The target is the alkaline shock family protein YloU from Pseudonocardia, or possibly one domain of it. The site centres on an alanine-rich helix near the N terminus, together with the loop and strand that follow it, a neighbouring helix and nearby loops.

Target sequence: MPDVPDRAADVAAAVLAHPDIARLDGGPFGTVASYRPGRRRLLGVRIGAGDEPVELAVVVRLGTPLPQLAEELGAVVRGVLGPVPVEVTFSDVVSAPGPAAARPGGDRPDP

The binder is a nanobody, numbered sequentially along its chain rather than by an antibody scheme.

Starting sequence: QVQLVESGGRLVQTGGSLRLSCAASGDTFDIVAYGWFRQAPGKEREFVAAIASSHGITYYADSVAGRFTISRDNAKNTVALQMNSLKPEDTAIYYCAAIAIDDDGEDYRYWGQGTQVTVSS

Predicted starting complex, target first:
Amino acid sequence: MPDVPDRAADVAAAVLAHPDIARLDGGPFGTVASYRPGRRRLLGVRIGAGDEPVELAVVVRLGTPLPQLAEELGAVVRGVLGPVPVEVTFSDVVSAPGPAAARPGGDRPDP
Amino acid sequence: QVQLVESGGRLVQTGGSLRLSCAASGDTFDIVAYGWFRQAPGKEREFVAAIASSHGITYYADSVAGRFTISRDNAKNTVALQMNSLKPEDTAIYYCAAIAIDDDGEDYRYWGQGTQVTVSS
């Protein structure tokens, strides 16, 4: 059967690949989410109806100034979805030095 | 479960080129991004490049932008890192990693064992 486009998952993939993003989040009220047929709920991306902004909610790493990062994420979303307004919520800032740097022991590289 | 296996690391001269490959196997259905990271002796692991599994959007660390290219072959479940204009500072163990999407929106969950790249003066 042909694959059904999953626009929210495409946005999530592009956002999570950005090195300054630690994770997606549901926002302060848990409302930034997408419900996909036959799939788990996707936090951190909400594509609204009509001309409503696309909403992102993310936890970010300390580094890039937040206004610059919001601009970059808006451009990423528009690269996936076309010309839409984008609202970015930064739910938290974490001080970890980079992706996967945080945990010593056997959970880093897997044999 | 996802397994990642890097290959291609070796000794090269400054100014040279090298292509790393990462083969992904297992339940790759939920993988949304692949990344390359590196760790030099005595330094913290650092981000090198990432590629989203859809749309092919890419990101690069400033230190490698313009010299390295990440790419993906969806049919073979492989991710490559083409490294040009290599410098001694690029000497490191290079790791392939992947992000799976889930309810928690977690970071890179799967990691390879690493492949050594050494750039000689």
């Amino acid at each position: 059967m042909p694959d059904v486009p999953d626009r929210a998952a495409d946005v999530a993939a592009a956002v999570l690949a950005h090195p300054d993003i630690a994770r997606l989040d549901g926002g302060p009220f848990g409302t930034v989410a997408s419900y996909r047929p036959g799939r788990r709920r996707l936090l951190g991306v909400r594509i609204g109806a009509g001309d409503e902004p696309v909403e992102l909610a993310v936890v970010v790493r300390l580094g890039t100034p937040l206004p610059q990062l919001a601009e970059e994420l808006g451009a990423v979303v528009r690269g996936v979805l076309g010309p839409v307004p984008v609202e970015v919520t930064f739910s938290d800032v974490v001080s970890a030095p980079g992706p996967a740097a945080a945990r010593p022991g056997g959970d880093r590289p897997d044999p | 479960q996802v397994q990642l296996v890097e290959s291609g690391g070796r000794l090269v001269q400054t100014g040279g080129s090298l292509r790393l490959s990462c083969a992904a196997s297992g339940d790759t259905f939920d993988i949304v991004a692949y990344g390359w990271f590196r760790q030099a002796p005595g330094k913290e692991r650092e981000f090198v490049a990432a590629i989203a599994s859809s749309h092919g959007i890419t990101y690069y660390a400033d230190s490698v932008a313009g010299r390295f290219t990440i790419s993906r072959d969806n049919a073979k479940n492989t991710v490559a890192l083409q490294m040009n204009s290599l410098k001694p500072e690029d000497t490191a163990i290079y790791y392939c990693a992947a992000i799976a999407i889930d309810d928690d929106g977690e970071d890179y969950r799967y990691w390879g064992q690493g492949t050594q790249v050494t750039v000689s003066s």

All structures and outcomes here are computed predictions, untested by experiment. Each trial makes substitutions in the parent sequence, meaning the best design so far, and is compared with it.

## Trial 1: positions 30, 51 and 99

The binder's Asp30 in CDR1 forms a salt bridge with target Arg39, Ile51 in CDR2 grazes target Ala17, and Ile99 in CDR3 rests against target Leu16. Do Asp30 to Glu, Ile51 to Val and Ile99 to Leu together raise predicted binding?

They don't; they lower it sharply, and the variant has no reliable placement on the target. Each substitution keeps the chemical class but alters length or branching, which may matter in a close fit. None can be blamed individually.

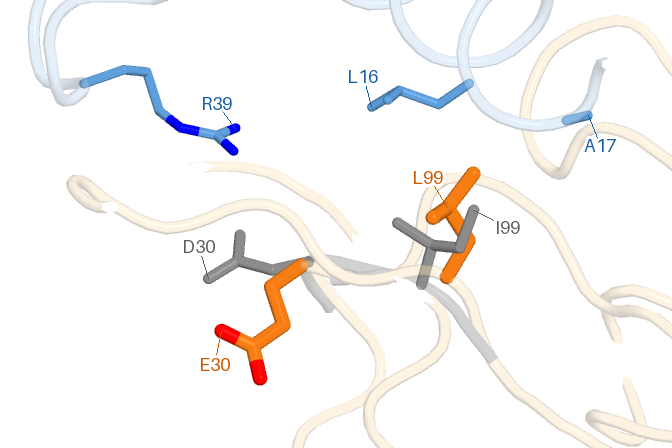
Asp30 to Glu and Ile99 to Leu, laid onto the parent's pose near target Leu16, Ala17 and Arg39, with old side chains gray, new ones orange and target residues blue. Each close-up shows one of several predicted models, with close polar atoms joined by dashes; the description keeps to bonds found in a majority of the models.

## Trial 2: position 101

The binder's Ile101 in CDR3 lies against target Leu42. What happens to predicted binding with Ile101 to Leu?

It improves, and Leu101 joins the parent sequence. The leucine keeps the Leu42 contact and also reaches Ala9 and Ala12 on the target helix, while binder Asp103 gains a salt bridge with target Arg40. Leucine branches farther from the backbone than isoleucine, which probably helps it span this hydrophobic patch.

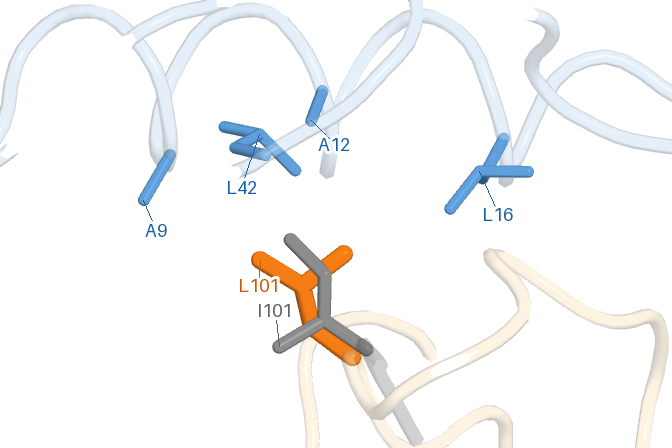
Ile101 to Leu, with target Ala9, Ala12, Leu16 and Leu42.

## Trial 3: position 59

The binder's Tyr59 in CDR2 hydrogen bonds to the backbone of target Ala14 and lies against Ala17, His18, Pro19 and Val76. How would you describe the impact of Tyr59 to Lys on modelled binding?

Strongly negative, most likely. No dependable pose emerges, so the tyrosine stays. A flexible, charged lysine is presumably a poor replacement for a rigid ring that covers the end of the helix and holds a hydroxyl against its backbone.

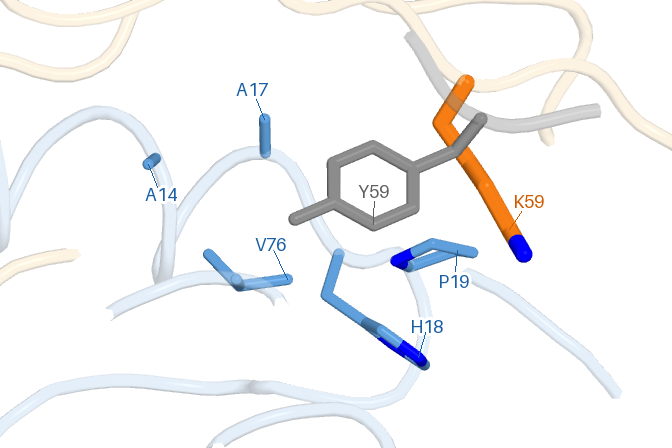
Tyr59 to Lys, with target Ala14, Ala17, His18, Pro19 and Val76.

## Trial 4: positions 59, 101 and 106

Binder Tyr59 covers the end of the target helix, Leu101 touches target Ala9, Ala12 and Leu42, and Glu106 in CDR3 brushes target Leu16, Ala22 and Arg23. Is this binder improved by Tyr59 to Lys, Leu101 to Ile and Glu106 to Lys?

It appears not; predicted binding worsens greatly, and the binder's position becomes uncertain. Lys59 did this on its own, and Ile101 undoes an earlier gain, so the trial says little about lysine at 106.

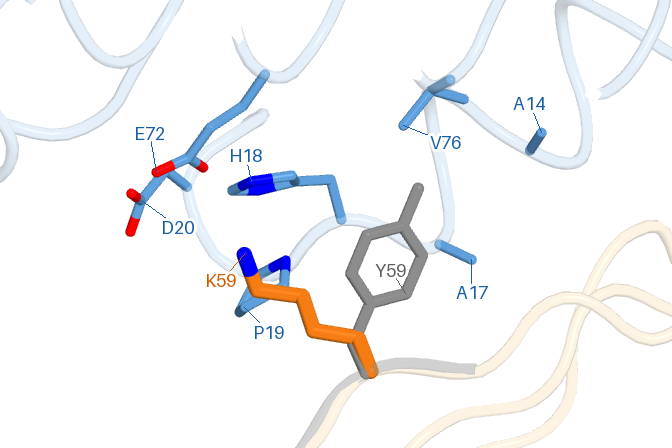
Tyr59 to Lys, laid onto the parent's pose, with target residues including Ala14, His18, Pro19, Asp20 and Glu72.

## Trial 5: position 59

Binder Tyr59 offers both a hydrogen bond to target Ala14 and a broad surface against Ala17, His18, Pro19 and Val76. Would you expect Tyr59 to Leu to destabilise the complex?

Yes, the modelled complex is likely much less stable, with no convincing pose. Since uncharged leucine also fares badly, lysine's charge is unlikely to be the whole explanation. The site seems to need tyrosine's flat ring, its hydroxyl, or both.

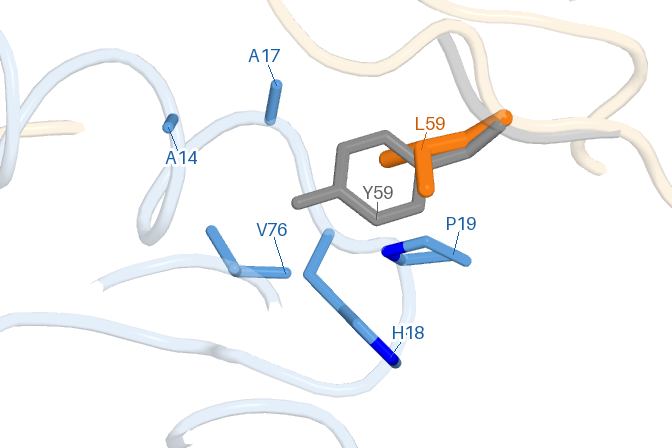
Tyr59 to Leu, laid onto the parent's pose, with target Ala14, Ala17, His18, Pro19 and Val76.

## Trial 6: position 103

The binder's Asp103 in CDR3 makes a salt bridge with target Arg40. Can you tell whether Asp103 to Thr damages the interface?

No damage is predicted; binding likely holds, and the parent sequence is retained. Threonine only skims Arg40, so the salt bridge appears dispensable. Charge pairs on exposed loops often contribute little because water competes for both partners.

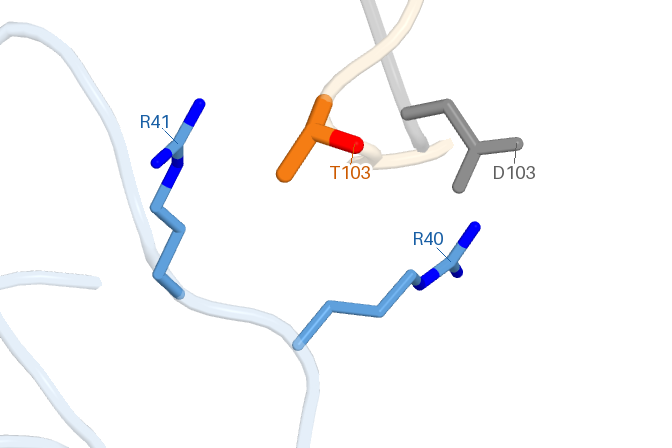
Asp103 to Thr, with target Arg40 and Arg41.

## Trial 7: positions 33, 54 and 106

Binder Ala33 in CDR1 touches target Ala17, Ser54 in CDR2 sits against target Asp10 and hydrogen bonds to it, and Glu106 lightly contacts target Leu16, Ala22 and Arg23. Do Ala33 to Val, Ser54 to Thr and Glu106 to Gly raise predicted binding?

They do, and all three enter the parent sequence. Val33 reaches Ala13 and Leu16 as well as Ala17, Thr54 preserves the hydrogen bond, and Gly106 remains a glancing contact. Binder Trp111 also picks up target Ala102. Fuller coverage of the helix by valine is a plausible reason, but the credit cannot be divided among the three.

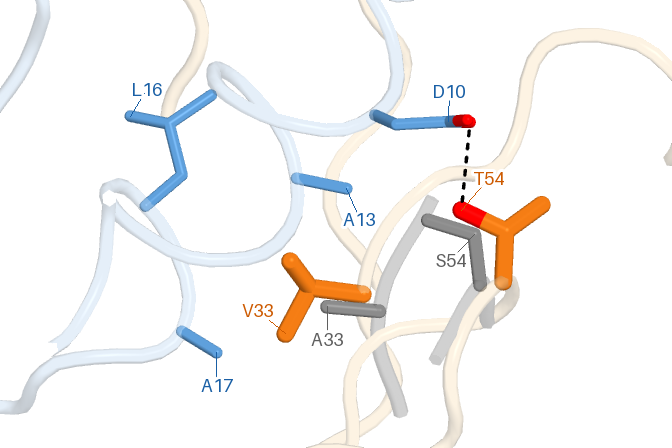
Ala33 to Val and Ser54 to Thr, with target Asp10, Ala13, Leu16 and Ala17.

## Trial 8: positions 52, 103 and 109

Binder Ala52 in CDR2 sits against target Ala13, and Asp103 now only grazes target Arg40 and Leu43. Binder Arg109 in CDR3 touches the like-charged target Arg108. What happens to predicted binding with Ala52 to Phe, Asp103 to Asn and Arg109 to Gly?

It gets much weaker, and the binder cannot be placed with confidence. A phenyl ring may not fit where a methyl group meets the helix, though the other two substitutions could contribute.

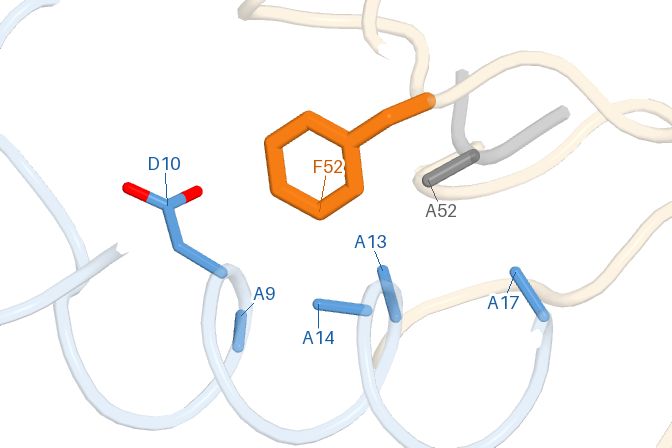
Ala52 to Phe, with target Ala9, Asp10, Ala13, Ala14 and Ala17.

## Trial 9: positions 59, 103 and 105

Binder Tyr59 holds its hydrogen bond and ring contacts at the helix end, and Asp103 skims target Arg40 and Leu43. Gly105 in CDR3 makes a backbone-to-backbone hydrogen bond with target Leu24. How would you describe the impact of Tyr59 to Gln, Asp103 to Trp and Gly105 to Val?

Most likely very negative for predicted binding. Gln59 still meets target Ala17, His18 and Pro19 but loses the Ala14 hydrogen bond and the Val76 contact. Trp103 lies against target Arg108, and Val105 merely brushes Arg23 and Leu24. Losing both hydrogen bonds to the target backbone may explain the drop, although no single substitution is isolated.

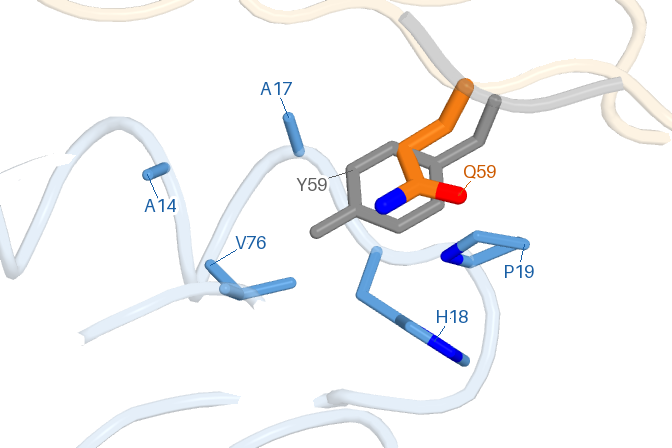
Tyr59 to Gln, with target Ala14, Ala17, His18, Pro19 and Val76.

## Trial 10: position 107

Binder Asp107 in CDR3, paired with target Arg61 in the starting design, now just grazes target Ala22. Is this binder improved by Asp107 to Thr?

It appears so; predicted binding rises, and Thr107 is carried forward. The pose shifts, threonine lightly touches Ala22 and Arg23, and binder Trp111 loses target Ala102. These contacts do not explain the gain, though shedding an unpaired charge beside the interface may help.

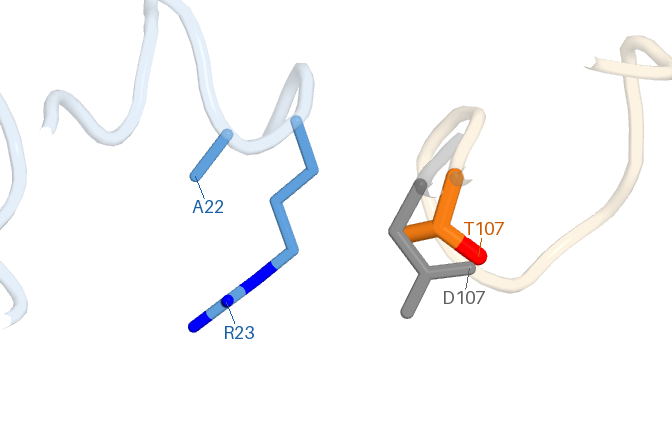
Asp107 to Thr, with target Ala22 and Arg23.

## Trial 11: positions 52, 101 and 108

Binder Ala52 meets target Ala13, Leu101 lies against target Ala9 and Leu42, and Tyr108 in CDR3 brushes target Pro104. Would you expect Ala52 to Ser, Leu101 to Val and Tyr108 to Met to destabilise the complex?

Yes, the modelled complex is likely severely destabilised, and no trustworthy pose remains. Serine brings a hydroxyl to a nonpolar contact, and valine may be too short to span Ala9 and Leu42. Either could matter, as could the loss of the ring at 108.

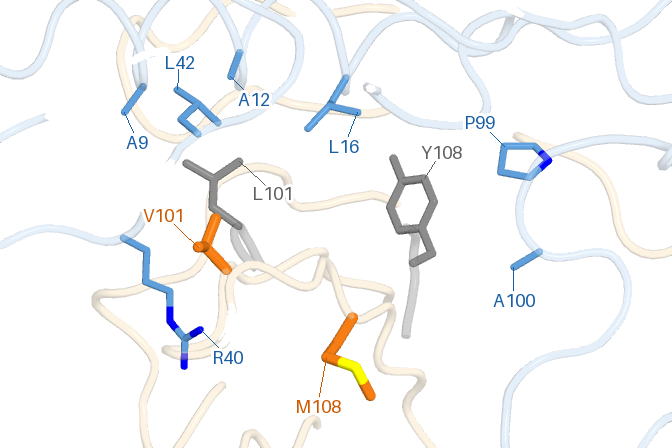
Leu101 to Val and Tyr108 to Met, laid onto the parent's pose, with target residues including Ala9, Ala12, Leu42, Pro99 and Ala100.

## Trial 12: position 34

The binder's Tyr34 in CDR1 has no consistent contact with the target. Can you tell whether Tyr34 to Arg damages the interface?

It likely does not; predicted binding holds, and the parent sequence stands. Arg34 makes no steady contact either, but the pose shifts. Binder His55 trades its contact with target Asp10 for a hydrogen bond to the Gly79 backbone, and binder Ile57 meets target Ala14 and Val76. The rearrangement seems to bring no net benefit.

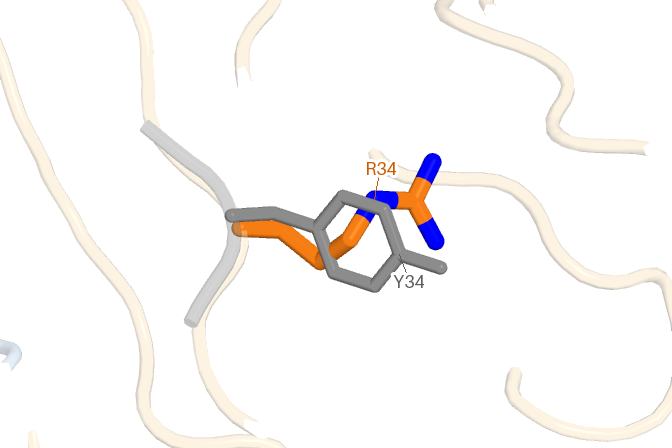
Tyr34 to Arg, with no target residue close enough to draw.

## Trial 13: position 29

Binder Phe29 in CDR1 touched target Arg39 at the start but no longer has a lasting contact. Does Phe29 to Ser raise predicted binding?

It doesn't; the prediction is flat, and Phe29 stays. Serine is likewise out of steady contact, while binder Phe37 picks up target Ala100. Even a big change in size can apparently pass unnoticed away from the interface.

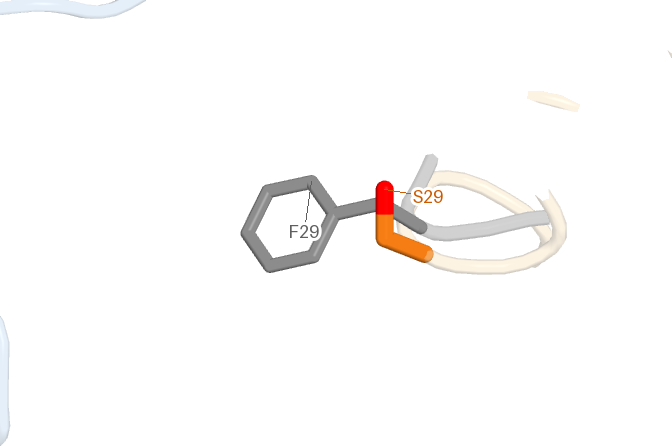
Phe29 to Ser, with no target residue near enough to show.

## Trial 14: position 106

Binder Gly106 glances off target Leu16, Ala22 and Arg23. What happens to predicted binding with Gly106 to Thr?

It gets weaker, so glycine remains. The pose shifts, and Thr106 has no stable contact with the target. Earlier parents held glutamate here, so a side chain can be accommodated. Threonine's branching close to the backbone may restrict the shape of the loop.

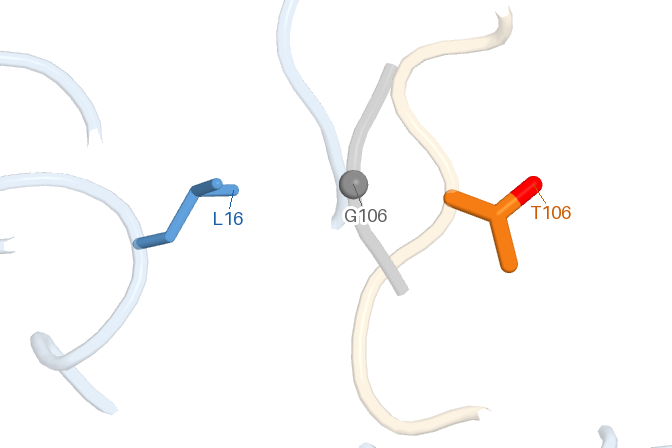
Gly106 to Thr, with target Leu16.

## Trial 15: position 109

Binder Arg109 no longer makes regular contact with the target. How would you describe the impact of Arg109 to Asn on modelled binding?

Negligible, most likely, and the substitution is not kept. The pose shifts, and asparagine skims target Arg108, Pro109 and Asp110. Such light contacts with a probably flexible tail would be expected to add little.

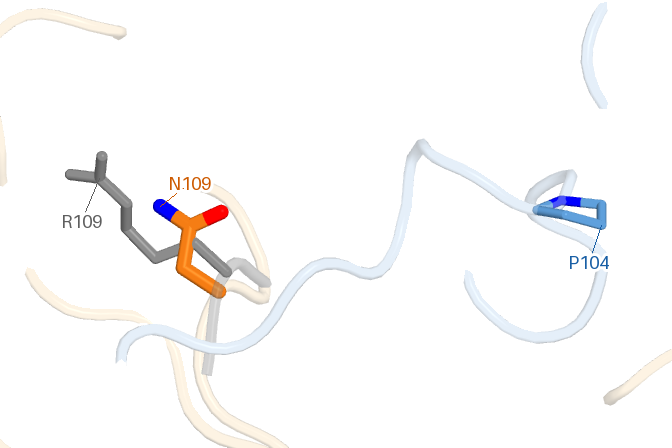
Arg109 to Asn, with target Pro104.

## Trial 16: position 105

Binder Gly105 hydrogen bonds through its backbone to that of target Leu24. Is this binder improved by Gly105 to Ser?

It appears not; predicted binding is about the same, and Gly105 is retained. Serine preserves the hydrogen bond, which needs no side chain. As the pose shifts, binder Asp104 gains contact and a salt bridge with target Arg41, plus a backbone hydrogen bond with Leu43. These additions yield no evident gain, and the contacts do not show why.

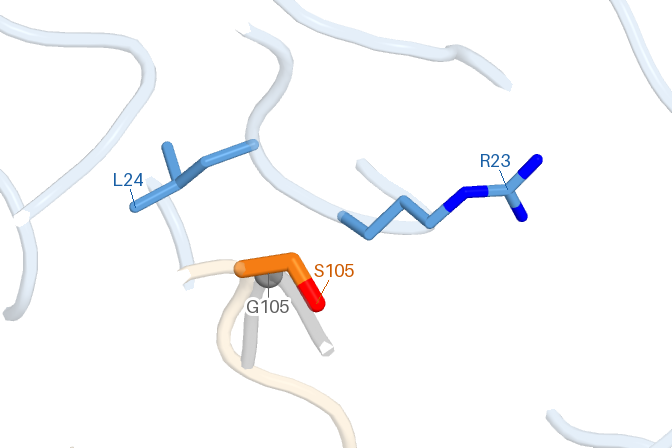
Gly105 to Ser, with target Arg23 and Leu24.

## The resulting design

The best design is the one from trial 10, carrying Ala33 to Val, Ser54 to Thr, Ile101 to Leu, Glu106 to Gly and Asp107 to Thr. It is predicted to bind far better than the starting design, with a confidently modelled interface.

Final sequence: QVQLVESGGRLVQTGGSLRLSCAASGDTFDIVVYGWFRQAPGKEREFVAAIASTHGITYYADSVAGRFTISRDNAKNTVALQMNSLKPEDTAIYYCAAIALDDDGGTYRYWGQGTQVTVSS

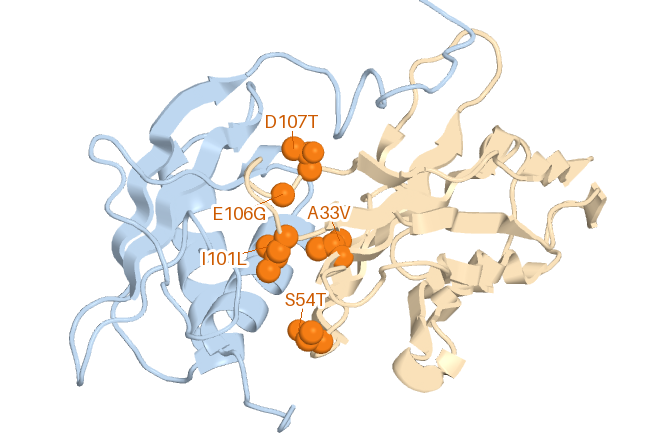
The whole final complex, with the target pale blue, the binder pale orange and side chains that differ from the start as orange spheres.

## What this target wants

The predictions favor a close, nonpolar fit along the target's alanine-rich helix. Binder Val32, Val33, Ala50, Ala52 and Ile99 cover target Ala13, Leu16 and Ala17, while leucine at 101 spans Ala9 and Leu42 and outperforms isoleucine. Alanine is the safer choice at 52, although its replacements were only tried alongside other substitutions.

Tyrosine at binder position 59 is the clearest preference, bonding to the target Ala14 backbone and covering Ala17, His18 and Pro19. Every variant without it fares far worse. The modelled interface also keeps a small hydroxyl side chain at 54 for target Asp10, with binder His55 against Asp10 and Val80. Framework residues Glu44, Phe47 and Trp111 meet target Pro97, Pro19 and Arg103, respectively.

In CDR3, the predictions favor glycine or serine at 105, preserving the backbone bond to target Leu24, glycine over threonine at 106, and threonine over aspartate at 107. They show little reward for salt bridges at the rim or for the changes tried at binder positions 29, 34 and 109. Above all, they argue against replacing Tyr59, and they suggest caution with bulky or polar side chains against the helix's alanines.